# Tuning an antibody Fv against CcdA, mutation by mutation

The target is a protein annotated as cytochrome C biogenesis protein CcdA, and the sequence used here may be a single domain of it. The antibody's site spans several strands, the neighboring loops and parts of two helices, mixing aromatic side chains with charged ones.

Target sequence: MYIVIFITAKDKAEAEKIARHLVSHKLAACVNISSGVESFFWWENKIDTASEVLLIVKSKKSLFKKIVAAVRAVHSYNVPEIIALPVIDGHKDYLKWINDSLRKK

Starting Fv: VH: EVQLLESGGGLVQPGGSLRLTCATSGFTFSNYAMSWVRQAPGKGLEWVSSYIKDETFIYYADSVKGRFTISRDNSKSTLSLHMNSLRAEDSALYFCAKDKNSFKPGLGFGSWGQGTLVTVSS VL: DIQMTQSPSTLSASVGDRVTITCRASQSILRNLAWYQQKPGKAPKLLIYTASTLQSGVPSRFSGSGSGTEFTLTISSLQPDDFATYYCQHSSYDKYTFGQGTKVEIK

Backbone model:
Amino acid sequence: MYIVIFITAKDKAEAEKIARHLVSHKLAACVNISSGVESFFWWENKIDTASEVLLIVKSKKSLFKKIVAAVRAVHSYNVPEIIALPVIDGHKDYLKWINDSLRKK
Amino acid sequence: EVQLLESGGGLVQPGGSLRLTCATSGFTFSNYAMSWVRQAPGKGLEWVSSYIKDETFIYYADSVKGRFTISRDNSKSTLSLHMNSLRAEDSALYFCAKDKNSFKPGLGFGSWGQGTLVTVSS
Amino acid sequence: DIQMTQSPSTLSASVGDRVTITCRASQSILRNLAWYQQKPGKAPKLLIYTASTLQSGVPSRFSGSGSGTEFTLTISSLQPDDFATYYCQHSSYDKYTFGQGTKVEIK
């Protein structure tokens, strides 16, 4: 089962560090980094804000727990956003490429 | 109520050592990034060091790297700064500062102590 | 390394004036910028974070704006309590940087 994982990071330098870590360990086939994300959230009874960077990770569900552990090891946030969505369909050649990219042999 | 109390400042000769301590209360200490910020007399604020979440997330300003060591004791809710090879330019009021958000370090220093004075003079 | 430059270094203004302080970053910092107020003999006080979000308890006459490399702190109607030095501050995941400060003197 293929998944897409959303991760937010403090800045681009941290996002690149996370992305390289995941790809080099074959935990992600691809990581997109998008800057200029504005985050709004409740904190201590007010709407709080942060300026962040979004990572979009392509991987498989079977690797999710390992991905969470790997991200937590390099992420400066105490409680980082790491959430997964199922890929319900995709271009066959691209999905095959994801699977091949995650193969450690 | 968040409280931060620095101690351990004083007069020291160049090349000497000093240990600063920040006693904290009123929050779950282990959940927050903690920092040292200094201010030389009549000068601006200068970040010194931060302890973010664990020993692999410790950072220093270039001006103090290799000479200063930040540490924390979660069981005592204290932050420390061990200063070696002190120089005249290290003379400053040293503040302990707490990040405002426990999940996302670096949004801002929401709480500050009153500082402890370090004077490096022969 | 990212450098933060404030202008002006000192300004004099009258009660009721609109005051604007500028902070410039040497490269884009998105909106990762905080503003502090410091009165003589006191610790700094957080005013604004994330470029424009007011800290709790800060009067609404304070506002912040900007993104990328240029940021402003505005006091819409200067009050006697606003005589202080103001600092901008950027944080990355591993480094914190303050501007050199702007002293606001009330005539």

Every structure and outcome here is a prediction, with no measured affinity behind it. Antibody residues carry H: or L: for the heavy or light chain and are numbered sequentially along each chain, while target residues have no prefix.

In the starting model, CDR-H3 lies across F41, W43 and Y77 to V79, and CDR-H2 meets R72 to S76. The light chain covers the stretch from K10 to E14, along with E38 and the strand from K46 to S51. Each mutant is built on and compared with the baseline, the best design so far.

## H:L107F/L:N32H/L:Q55L

The predicted effect of H:L107F/L:N32H/L:Q55L is negative. In CDR-H3, leucine rests against A50, and the larger phenylalanine also reaches K10, S51 and Y77. The CDR-L1 histidine turns glancing contacts into hydrogen bonds with the K10 and S51 backbone, while L:55 only grazes K46 either way. L:Y93 loses its packing against K10, but the contacts mostly grow and do not readily explain the result.

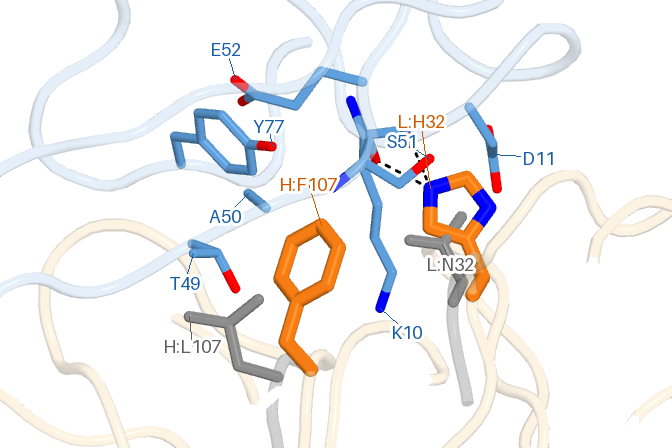
H:L107F and L:N32H near K10, A50, S51 and Y77, with old side chains in gray, new ones in orange and target residues in blue. The close-ups each come from a single predicted structure, whose polar contacts are dashed; the text counts only contacts that most of the models share.

## H:F57Y/L:N32S/L:S56D

With H:F57Y/L:N32S/L:S56D, the modelled interface deteriorates sharply, and no reliable pose emerges. H:F57 in CDR-H2 normally lies against V74, H75 and S76, whereas the two light-chain residues only skim the target. A tyrosine hydroxyl may be hard to accommodate there, but none of the three mutations can be singled out.

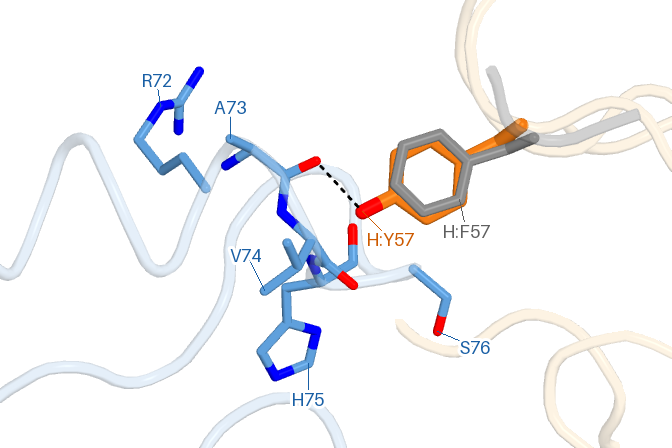
H:F57Y beside the target stretch from R72 to S76.

## H:S102N

H:S102N is predicted to be damaging. Both serine and asparagine sit against W43 at this CDR-H3 position, and neighboring H:N101 even gains a hydrogen bond to D48. The contacts offer no explanation, although the loop may simply prefer a small residue here.

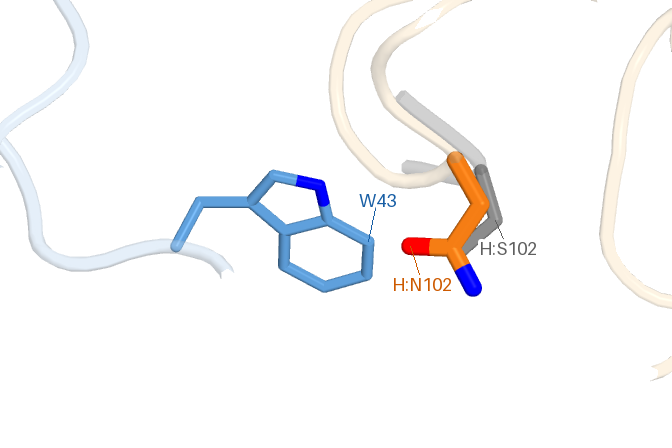
H:S102N next to target W43.

## H:N101L

For H:N101L, the predicted effect is negative. Leucine keeps asparagine's contact with W43 and adds F41, a reasonable match for an aromatic patch. However, H:F103 loses its backbone hydrogen bond to N78, and the light chain loses some packing against E38 and S51. The extra hydrophobic contact may come at the price of shifting CDR-H3.

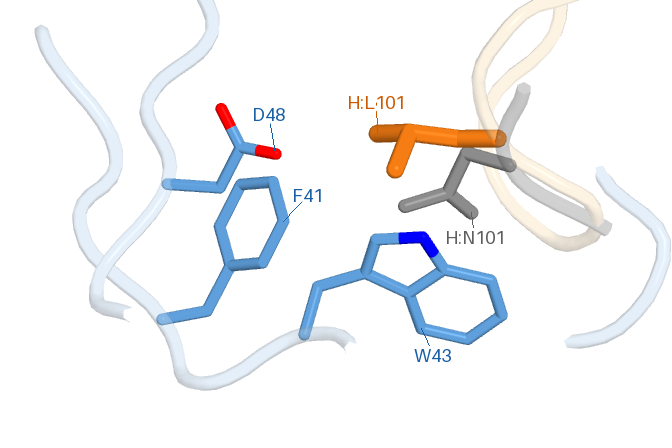
H:N101L among target F41, W43 and D48.

## H:N101M/H:F103M/H:K104S

H:N101M/H:F103M/H:K104S is predicted to be severely damaging, and the antibody can no longer be placed with confidence. In the baseline, these CDR-H3 residues together cover F41, W43, Y77 and V79, and H:K104 forms a salt bridge with E52. Removing an aromatic ring and a long, charged side chain at once plausibly strips the loop of its anchors.

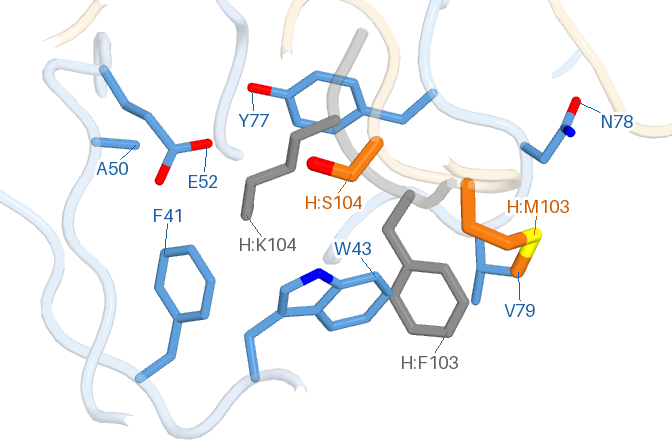
H:F103M and H:K104S with target F41, W43, E52, Y77 and V79.

## H:F103T/L:I29V/L:S92L

The modelled interface deteriorates with H:F103T/L:I29V/L:S92L. Phenylalanine packs against W43 and V79 and pairs with the N78 backbone, but the short threonine only brushes them. L:29 has no consistent target contact, and L:92 stays at the fringe of K10 and D11. The missing ring is therefore the likeliest cause, though hydrogen bonds around K10 also rearrange.

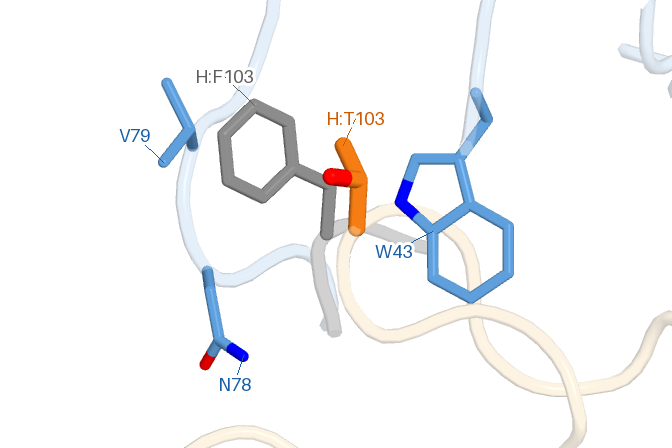
H:F103T facing target W43, N78 and V79.

## L:R31N

L:R31N has a strongly negative predicted effect, leaving no trustworthy pose. The CDR-L1 arginine lies along E38 and forms a salt bridge with it, while its backbone bonds to S51. Asparagine has neither the reach nor the charge, which suggests that this ion pair helps position the light chain.

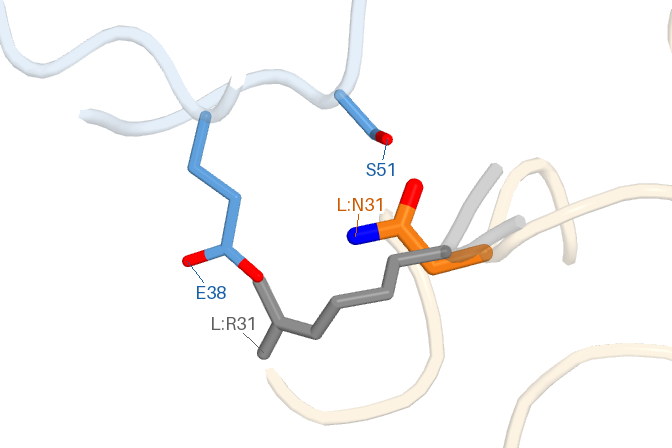
L:R31N with target E38 and S51.

## L:Y93N

L:Y93N is predicted to be damaging. The CDR-L3 tyrosine spreads across K10, D11, A13 and E14, whereas asparagine retains only the backbone hydrogen bond to D11. L:D94 gains a salt bridge with K10, but H:G106 and L:S91 lose their bonds to that lysine. A broad ring seems to cover the start of this helix better than a small amide does.

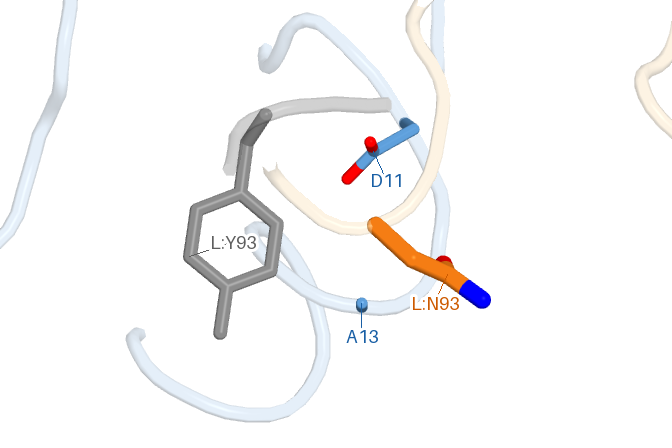
L:Y93N near target D11 and A13, with the old binder laid onto the new pose.

## L:T50P

L:T50P is predicted to be advantageous. Proline gives up the CDR-L2 threonine's hydrogen bond to the T49 backbone but still nestles against T49, A50 and S51. Next door, L:Y49 moves its hydrogen bond from D48 to K10. In CDR-H3, H:K100 gains a backbone bond to W43 and H:P105 reaches S76, although H:K104 leaves F41.

Proline restricts the backbone, so it may hold CDR-L2 in a shape that suits this strand. The mutant becomes the baseline.

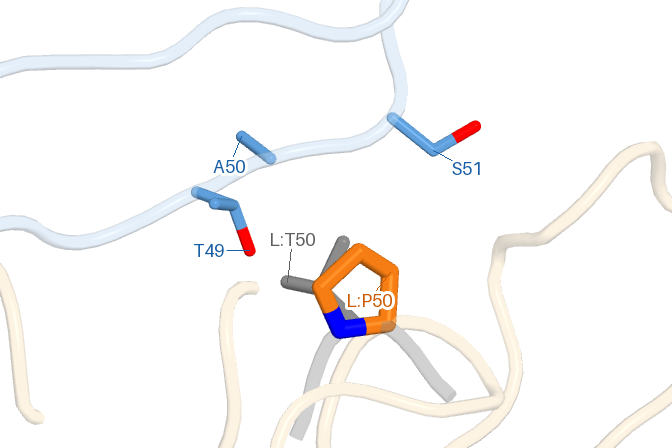
L:T50P against target T49, A50 and S51.

## H:Y32H/H:P105T/L:L30M

The modelled interface improves with H:Y32H/H:P105T/L:L30M. In CDR-H3, threonine keeps proline's contact with Y77 and adds hydrogen bonds to both the backbone and side chain of S76, using polar groups that proline lacks. In CDR-L1, flexible methionine settles against S35 and V53, where leucine only grazed the surface. H:32 in CDR-H1 goes from marginal contact to no steady contact.

Elsewhere, CDR-H2 gains packing against A73 and S76, and the H:S102 backbone bonds to N78. Threonine and methionine are both plausible contributors, but their shares cannot be separated. All three mutations join L:T50P in the baseline.

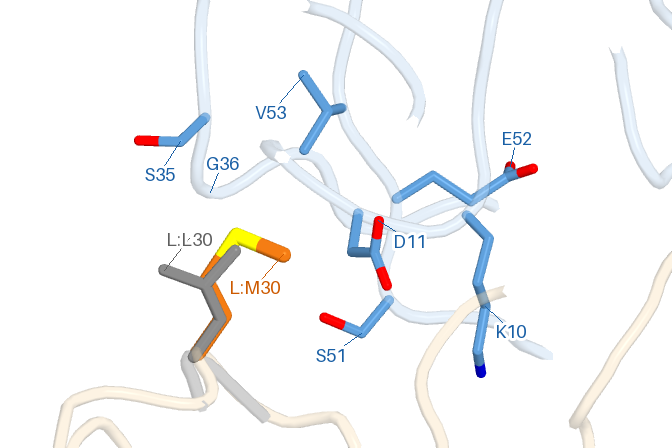
L:L30M near target S35, G36, S51 and V53.

## L:R31D/L:P50T/L:S92W

The predicted effect of L:R31D/L:P50T/L:S92W is strongly negative. Aspartate bonds to S51 but forfeits the salt bridge with E38, and the restored threonine packs against A50 without T49. Tryptophan gains contact with D11, K12 and A13, while H:K100 swaps its partner from D48 to E44. Given the earlier single mutants, losing the arginine and the proline probably outweighs anything the new ring adds.

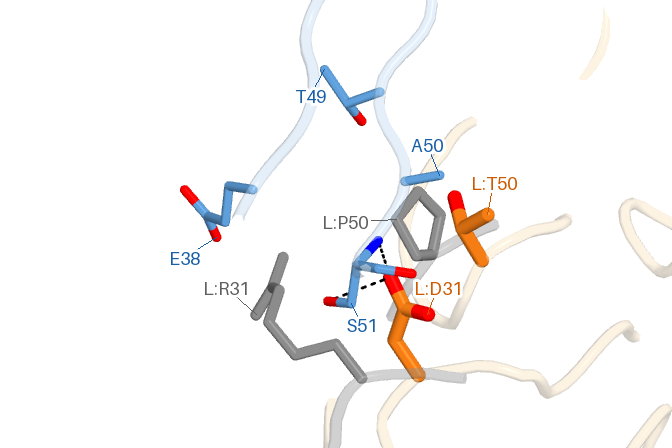
L:R31D and L:P50T with target E38, T49, A50 and S51.

## L:Y93N on the current baseline

In this new background, L:Y93N again makes the modelled interface deteriorate. The backbone bond to D11 survives, but packing against K10, A13 and E14 disappears, and H:T105 loses its bond to the S76 backbone. The same outcome in two backgrounds strengthens the case that the tyrosine side chain matters.

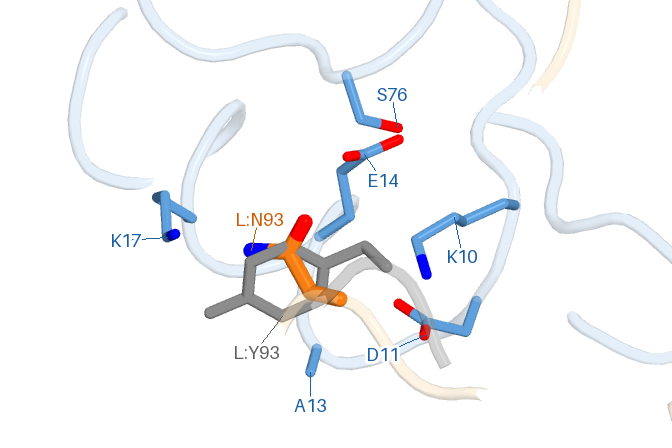
L:Y93N beside target K10, D11, A13 and E14.

## H:N101H/H:F103Q/L:Y93S

H:N101H/H:F103Q/L:Y93S is predicted to be damaging. Histidine adds F41 to the W43 contact, as leucine did. Glutamine preserves the backbone pairing with N78 and V79 but loses W43, and serine holds on to K10 and E14 but loses A13. With two aromatic rings gone, the surviving backbone bonds appear unable to make up for the thinner packing.

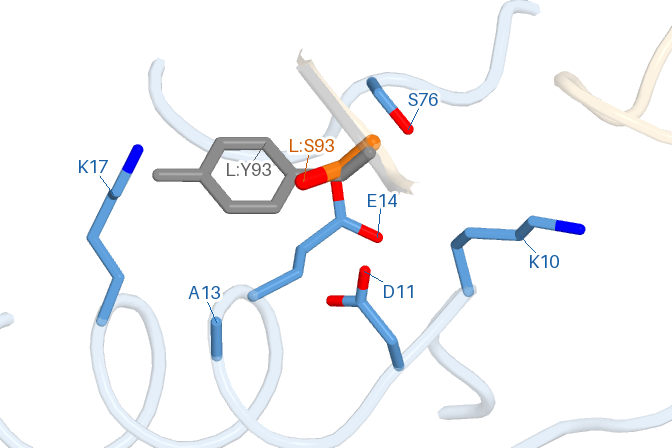
L:Y93S alongside target K10, D11, A13 and E14.

## H:S102E/H:F103V/H:G106A

Under H:S102E/H:F103V/H:G106A, the modelled interface deteriorates greatly. All three CDR-H3 positions keep their backbone hydrogen bonds, but valine no longer reaches W43, which now meets the glutamate. H:T105 also loses its Y77 packing and its bond to the S76 side chain. A carboxylate is probably a poor substitute for a phenyl ring beside tryptophan, and replacing glycine may strain the loop.

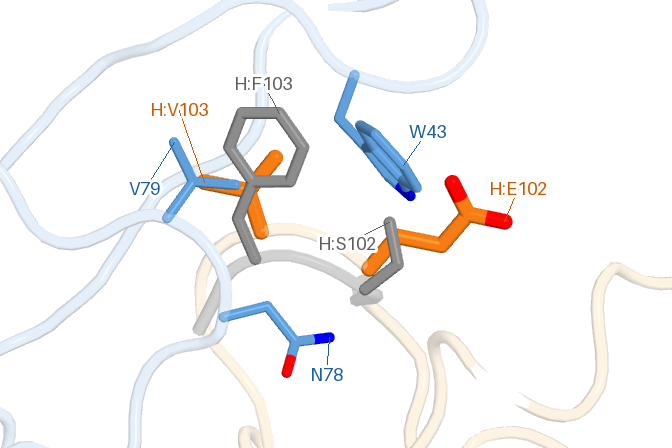
H:F103V and H:S102E near target W43, N78 and V79.

## H:F57R/H:K104Y/L:Y49R

H:F57R/H:K104Y/L:Y49R is predicted to be highly damaging. Arginine at H:57 trades packing across A73 to S76 for bonds to the H75 and Y77 backbone. Nearby H:K53 loses its bonds to the R72 and H75 backbone and sits close to the positive charge of R72.

Tyrosine at H:104 still covers F41 and Y77 but cannot form the E52 salt bridge. At framework position L:49, arginine leaves K10, A50 and S51 for D48 and T49. The new polar contacts apparently fail to repay these combined losses.

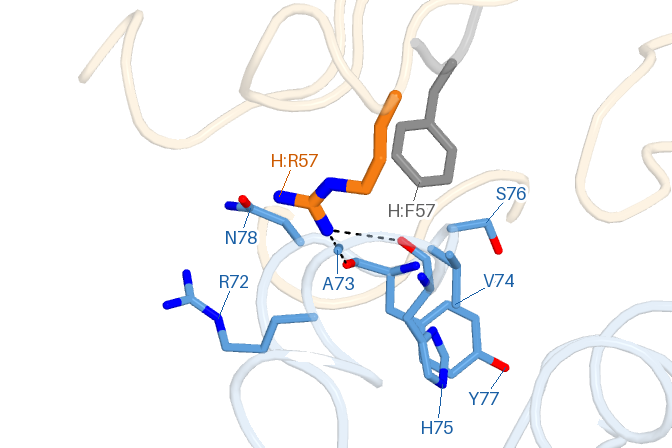
H:F57R beside the target segment from R72 to N78.

## L:T53S

L:T53S is predicted to be tolerated, with essentially no change. Both CDR-L2 residues form a hydrogen bond with T49, suggesting that threonine's extra methyl group contributes little. The baseline keeps its threonine.

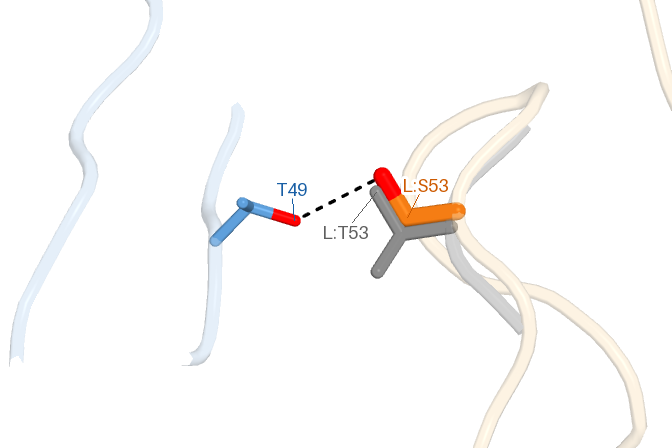
L:T53S next to target T49.

## The design with H:Y32H/H:P105T/L:L30M/L:T50P

The best design overall carries H:Y32H/H:P105T/L:L30M/L:T50P. It is predicted to be far better than the starting Fv, although confidence in its modelled interface is only moderate.

Final Fv: VH: EVQLLESGGGLVQPGGSLRLTCATSGFTFSNHAMSWVRQAPGKGLEWVSSYIKDETFIYYADSVKGRFTISRDNSKSTLSLHMNSLRAEDSALYFCAKDKNSFKTGLGFGSWGQGTLVTVSS VL: DIQMTQSPSTLSASVGDRVTITCRASQSIMRNLAWYQQKPGKAPKLLIYPASTLQSGVPSRFSGSGSGTEFTLTISSLQPDDFATYYCQHSSYDKYTFGQGTKVEIK

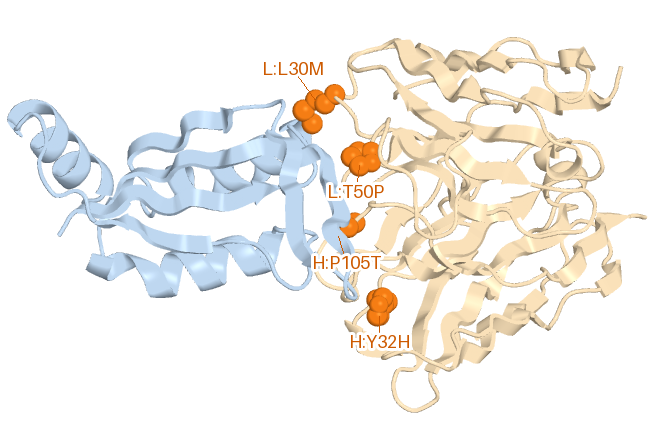
The whole final complex, with the target in pale blue, the binder in pale orange and side chains that differ from the start as orange spheres.

## What this target wants from a binder

The predictions favor a long, positive side chain at L:31 facing E38, and a broad aromatic one at L:93 over K10, A13 and E14. They also favor proline at L:50 against the T49 strand. Single mutants support each of these choices.

Combined mutants point, less directly, to phenylalanine at H:103 for W43 and V79, phenylalanine at H:57 for A73 to S76, and lysine at H:104 for E52. A small hydroxyl-bearing residue at H:105 beside S76 and a flexible hydrophobic one at L:30 beside V53 are favored as part of a set that includes H:Y32H. At L:53, either serine or threonine serves.

The models argue against removing the salt bridges to E38 and E52, replacing the interface rings with smaller or polar groups, enlarging H:S102, or making H:N101 hydrophobic. Extra contact alone is a poor guide, since several mutants touch more of the target at the mutated position and still have a negative predicted effect.